Binding archaeal ribosomal protein uL23 with a nanobody

How can a binder cover oily side chains when acidic ones lie right beside them? Hydrophobic groups favor burial, while carboxylates give up their water reluctantly unless offered a polar partner. This mostly helical site on the archaeal large ribosomal subunit protein uL23 presents both.

The target sequence is: MEVDRAWEVIENPHMTEQAMDMIDQENKLVLMVDLEADKNQVQDAIETLFDVTVEKVNTNITSSAKKKAFVRLSPSDDAMDLATELGMM

The starting nanobody (VHH) is: EVQLVESGGGLVQPGGSLRLSCAASGFPVDYLRMSWVRQAPGKGLEWIGRIAIAGLLAYNPSLKSLVTISRDNSKNTLYLQMNSLRAEDTATYYCATRKTPGDDLELYYWGQGTTVTVSS

Computed backbone of the complex, before any changes:
Amino acid sequence: MEVDRAWEVIENPHMTEQAMDMIDQENKLVLMVDLEADKNQVQDAIETLFDVTVEKVNTNITSSAKKKAFVRLSPSDDAMDLATELGMM
Amino acid sequence: EVQLVESGGGLVQPGGSLRLSCAASGFPVDYLRMSWVRQAPGKGLEWIGRIAIAGLLAYNPSLKSLVTISRDNSKNTLYLQMNSLRAEDTATYYCATRKTPGDDLELYYWGQGTTVTVSS
């Protein structure tokens, strides 16, 4: 994925206590993403920007018509590192 | 055209510190994965670490306590901070990157290298 498009896909971290717990407990980040992006585009954007391996992406659309992505990293990568880089910590 | 120019090498005493620079031109330094590699005299290439496009760092585990990679996007420059230097850290140090964004199979661009000599 091109870098400029990857930054259009990844909008901002979701910074609730539950989302922060998932980082430690599930190796998983919760991000707000482009409403038009599908799971594969979210995966490609994260892998392009952070040079990590994504194991699974789930998405849902919130009541405010925003898209939330749950991004689980492979065991070889640490979601805490991405969280720190994104300013979640 | 893509160019990488390393600088900041020289003679340093054991236990000393140095910061190496890699000035990038032809692309923004945060548009490509950037790496540091070294080659000691008579030895093969040794990977030091990299910084991902979004800034995530990874290091060779044997060097992690001695080095820090950073970049300054406003100066389009990559840095390698080295501390507690020893004779075995004597090497030519290179920065490297891929040719274009998203090009998984292309050869890396390399700088000319900067030589660090650690000697009593």

All structures and binding outcomes here are computational estimates, and none has been measured. Numbering runs sequentially along each chain, without an antibody scheme.

Initially, the binder's CDR1 loop sets Tyr31 against target Asp4, while Arg33 (CDR1) and Arg50 (CDR2) pair with target Asp51. Binder Ala52, Ile53, Ala54 and Leu56, all in CDR2, cover the patch around target Leu49 and Phe50. Each candidate carries mutations made in the template, meaning the best nanobody so far.

What happens with glutamate in place of Gly55 and isoleucine in place of Leu56, both in CDR2? The pair is predicted to destabilize the complex. Gly55 grazes target Glu85, and Leu56 rests on target Phe50, Asp81 and Leu82. The candidate cannot be placed reliably, so repulsion from Glu85 and altered packing are only possible explanations.

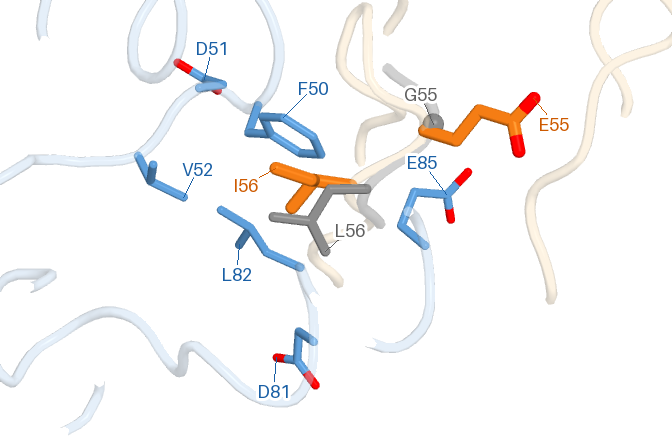
Glu55 and Ile56 are overlaid on the template's pose near target Phe50, Leu82 and Glu85, with old side chains gray, new ones orange and target residues blue. Throughout, dashed lines are the polar contacts of just the one model drawn; some don't hold up in repeat predictions, and the text doesn't count them.

How about isoleucine in place of Arg33 and valine in place of Leu56? This is a poorer predicted binder, with no dependable pose. Isoleucine cannot reproduce the salt bridge to target Asp51, and valine has less reach toward target Phe50. Either loss could matter.

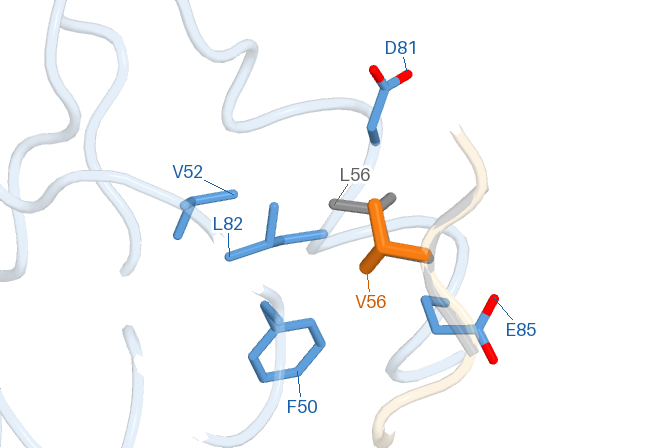
Val56 is overlaid on the template's pose near target Phe50, Asp81 and Leu82.

What follows from lysine in place of Tyr31 and histidine in place of Arg50? Affinity is expected to fall. Tyr31 packs against and hydrogen-bonds to target Asp4, while Arg50 engages both the charge and the backbone of target Asp51. The new contacts are uncertain, but a shorter, mostly neutral histidine seems unlikely to do both of arginine's jobs.

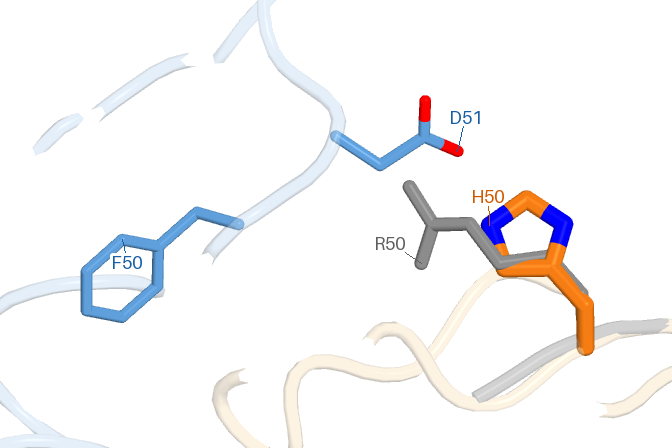
His50 is superimposed on the template beside target Phe50 and Asp51.

How do two aromatic rings fare, tyrosine in place of Arg33 and phenylalanine in place of Leu56? Together they are predicted to destabilize the complex. A charge partner for target Asp51 disappears, and phenylalanine may crowd target Phe50 and Leu82, though no clear binding mode emerges to confirm it.

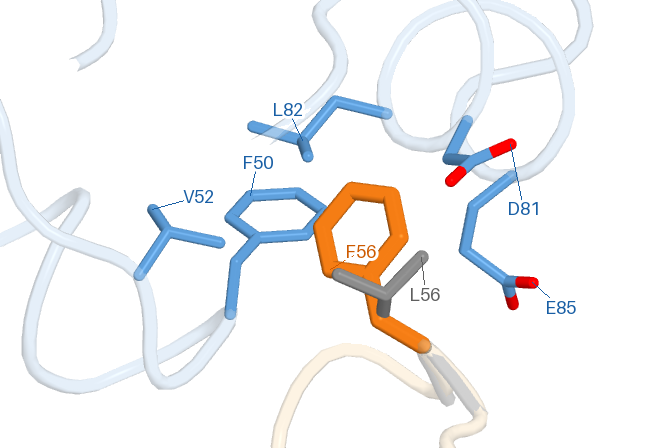
Phe56 is overlaid on the template's pose near target Phe50 and Leu82.

And threonine in place of Arg50, with isoleucine in place of Leu56? These mutations are expected to reduce affinity. Threonine cannot form arginine's salt bridge to target Asp51, and isoleucine, branching nearer the backbone, may meet target Phe50 differently. The bound arrangement is unresolved.

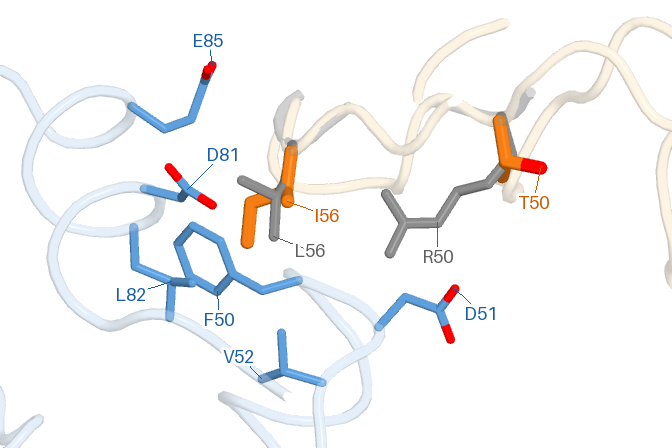
Thr50 and Ile56 are superimposed on the template near target Phe50, Asp51 and Leu82.

What comes of serine in place of Ala52 and valine in place of Ala54? The result is a poorer predicted binder of uncertain orientation. Both alanines touch target Phe50, and Ala54 also meets target Trp7 and shares a backbone hydrogen bond with target Leu49. Such a close approach may leave little room for a hydroxyl or extra methyl groups.

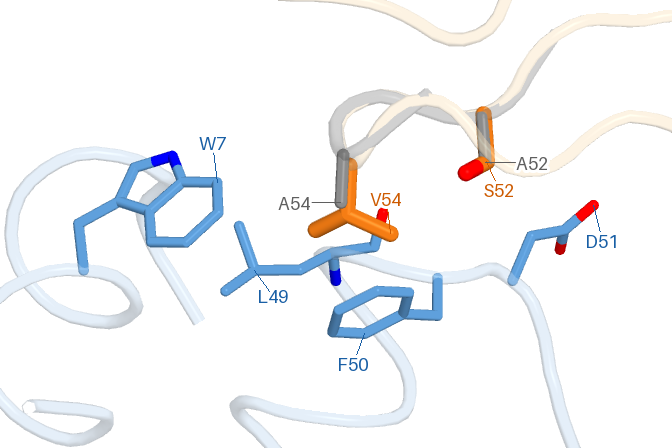
Ser52 and Val54 are overlaid on the template's pose near target Trp7, Leu49 and Phe50.

What does tyrosine in place of Arg33 do alone? It is predicted to destabilize the complex. Its contacts cannot be assigned, but in this template the ring apparently fails to repay the lost salt bridge to target Asp51.

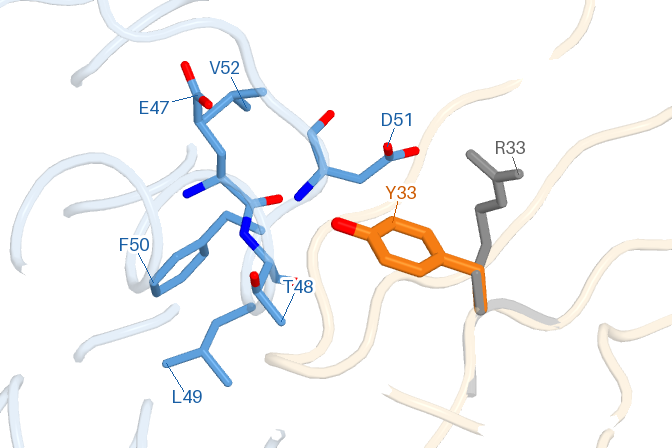
Tyr33 is superimposed on the template near target Glu47, Thr48 and Asp51.

What about arginine in place of Leu32, in CDR1? This mutation is expected to enhance affinity, and it enters the template. Neither residue touches the target consistently, but neighboring Tyr31 gains packing against target Val3. The effect may be indirect, perhaps through the shape of the loop.

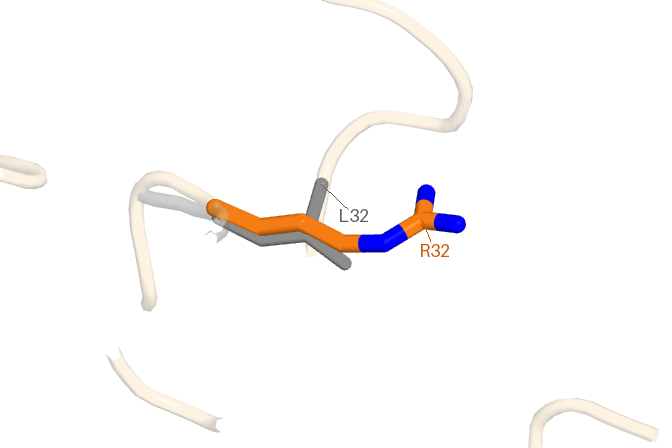
Arginine replaces binder Leu32, with no target residue near enough to draw.

How does the complex respond to histidine in place of Ala52 and leucine in place of Ala54? It is predicted to be strongly destabilized, and no reliable pose is found. Two methyl groups lying against target Phe50 become much bulkier side chains, which could push CDR2 away and break its backbone bonds to target Leu49.

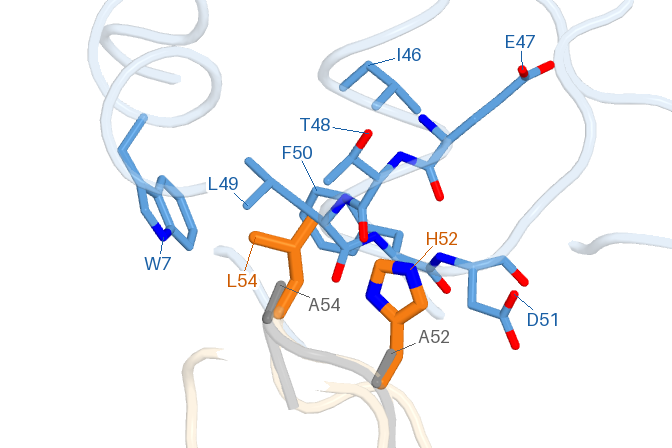
His52 and Leu54 are overlaid on the template's pose near target Trp7, Leu49 and Phe50.

What is the effect of glutamate in place of Tyr31? The candidate is a far poorer predicted binder. The ring that covers target Val3 and hydrogen-bonds to target Asp4 is gone. Repulsion between the new carboxylate and Asp4 is plausible, although the geometry is uncertain.

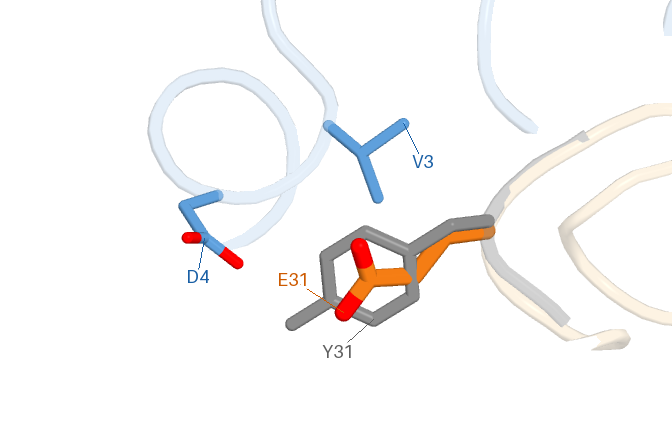
Glu31 is superimposed on the template beside target Val3 and Asp4.

Does it matter if valine stands in place of Ile53 and methionine in place of Leu56? The pair is expected to reduce affinity sharply. Ile53 lies against target Val3, Thr48 and Leu49, and Leu56 covers target Phe50 and Leu82. Both replacements remain hydrophobic, so shape probably matters too, but there is no trustworthy pose to show how.

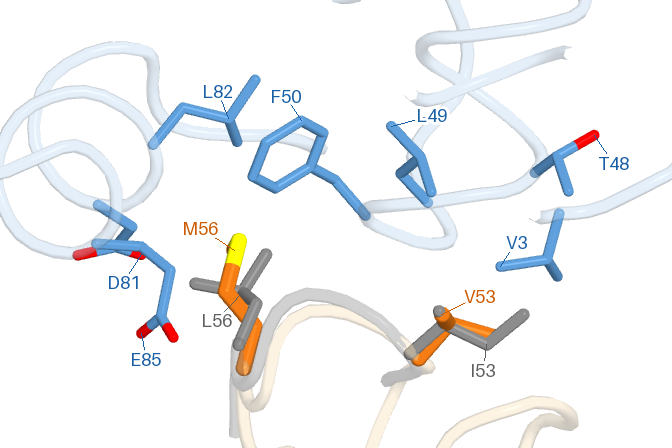
Val53 and Met56 appear with target Val3, Leu49, Phe50 and Leu82.

What of tyrosine in place of Arg33, this time with isoleucine in place of Leu56? A much less stable complex is predicted, with no settled orientation. Arg33's packing and salt bridge with target Asp51 are removed just as the side chain facing target Phe50 is reshaped, and the two effects cannot be separated.

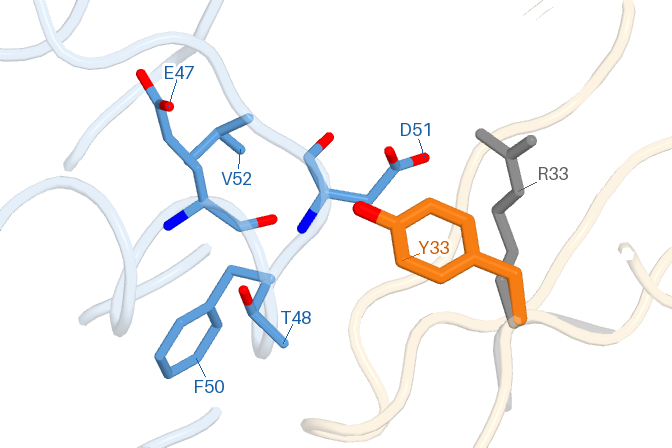
Tyr33 is overlaid on the template's pose near target Glu47, Thr48 and Asp51.

Where do glutamate in place of Arg50 and serine in place of Arg98 lead? They give a far poorer predicted binder. Arg98, in CDR3, has no lasting target contact in this template, whereas Arg50 pairs with target Asp51. Charge reversal beside that aspartate is the likelier cause, though the candidate's own contacts are undetermined.

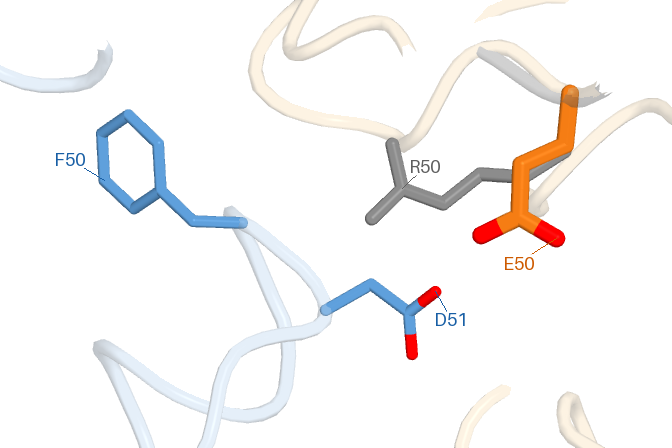
Glu50 is superimposed on the template beside target Phe50 and Asp51.

What happens when tyrosine in place of Arg33 comes with lysine in place of Ala58, in CDR2? This pair is predicted to stabilize the complex, and both mutations are carried forward. Tyr33 lacks the salt bridge but still leans on target Asp51, and it hydrogen-bonds to the backbone of target Glu47 and Thr48. Lys58 only brushes target Asp77, where alanine had no regular contact. Since tyrosine alone fares worse in the starting design, its value seems to depend on its surroundings, possibly the charges added at binder positions 32 and 58.

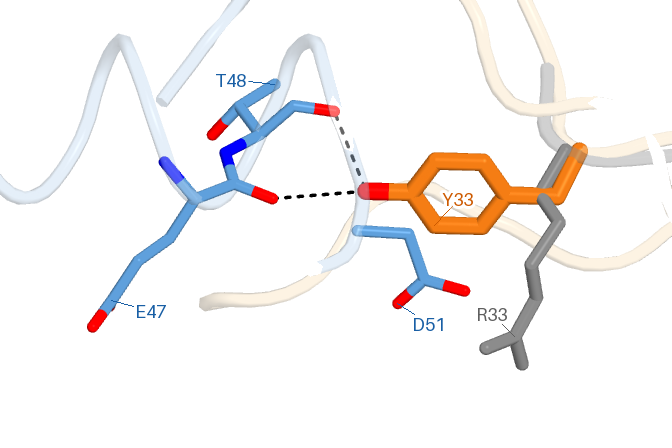
Tyrosine replaces binder Arg33 beside target Glu47, Thr48 and Asp51.

How about alanine in place of Ile53 and glutamine in place of Arg98? A large drop in affinity is expected. In the current template Arg98 forms a salt bridge with target Asp51, which neutral glutamine cannot keep. Alanine also offers less surface to target Val3, Thr48 and Leu49. With no credible pose, either change could be responsible.

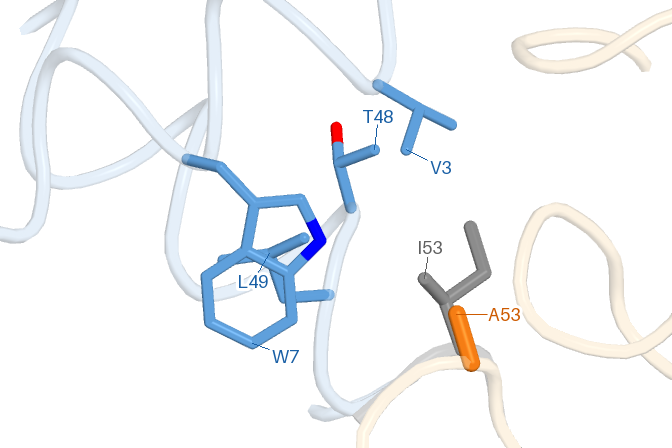
Ala53 is overlaid on the template's pose near target Val3, Thr48 and Leu49.

What does tyrosine in place of Ala52 bring? It is predicted to destabilize the complex greatly. Alanine sits directly against target Phe50. The new ring cannot be positioned with confidence, but this single mutation suggests that the space suits a small side chain.

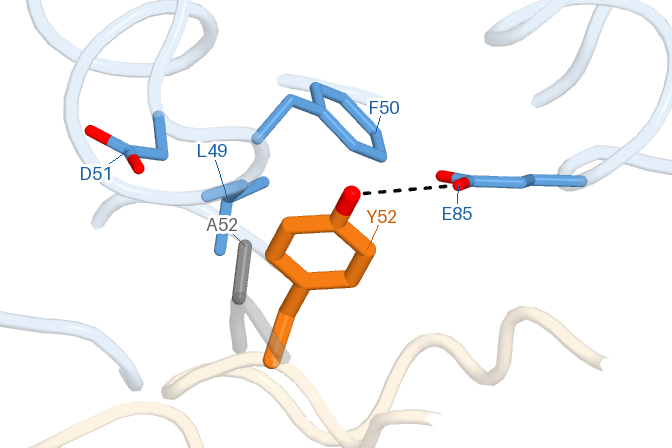
Tyrosine replaces binder Ala52 near target Leu49, Phe50 and Asp51.

And histidine in place of Tyr33, with aspartate in place of Tyr108 in CDR3? This candidate is a better predicted binder and becomes the template. His33 keeps the packing on target Asp51 and the hydrogen bond to the backbone of target Thr48, but loses the one to Glu47. Binder Arg50 gains a hydrogen bond to the backbone of target Phe50. Position 108 makes no persistent target contact before or after, so the contacts leave its contribution unexplained.

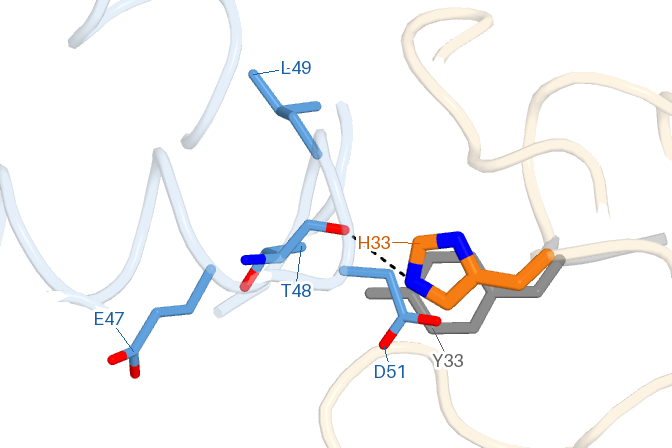
Histidine replaces binder Tyr33 beside target Glu47, Thr48 and Asp51.

What results from serine in place of Ala52 and arginine in place of Leu56? The mutations are expected to reduce affinity severely. Both original residues lie against target Phe50, and Leu56 also reaches target Asp81 and Leu82. Burying polar groups here may cost more than nearby acids can repay, though the binding mode is unclear.

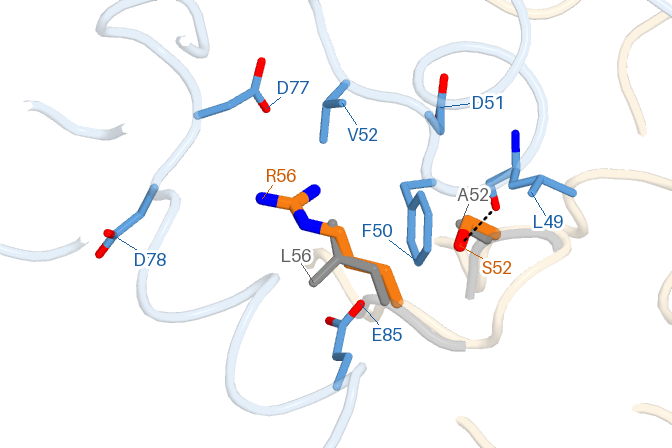
Ser52 and Arg56 appear near target Phe50, Asp51 and Glu85.

The best design overall carries Arg32, His33, Lys58 and Asp108. It is a far better predicted binder than the start, with an interface modelled at moderate confidence.

Its sequence is: EVQLVESGGGLVQPGGSLRLSCAASGFPVDYRHMSWVRQAPGKGLEWIGRIAIAGLLKYNPSLKSLVTISRDNSKNTLYLQMNSLRAEDTATYYCATRKTPGDDLELDYWGQGTTVTVSS

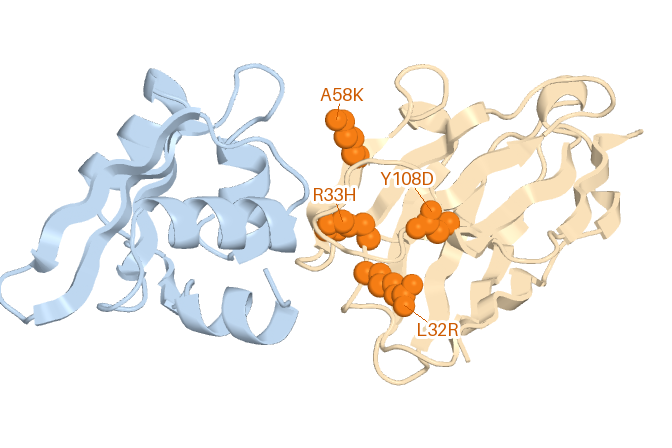
The whole complex shows the target in pale blue and the binder in pale orange, with side chains that differ from the start as orange spheres.

What, then, does this target want? Over its Val3, Trp7, Leu49, Phe50 and Leu82, the predictions favor a closely fitted, nonpolar CDR2. That means small alanines at binder positions 52 and 54, isoleucine at 53 and leucine at 56, with the backbone of 53 and 54 hydrogen-bonded to target Leu49.

At the polar edge, they favor binder Tyr31 against target Val3 and Asp4, and arginines at binder positions 50 and 98 around target Asp51. In that setting, binder position 33 suits a ring that can hydrogen-bond to the backbone of target Thr48, a residue that binder Pro101 also touches.

The predictions argue against bulk at binder position 52 and an acid at 31. Replacing Arg50, Ile53, Ala54 or Leu56 also looks unfavorable, although that evidence comes entirely from paired mutations.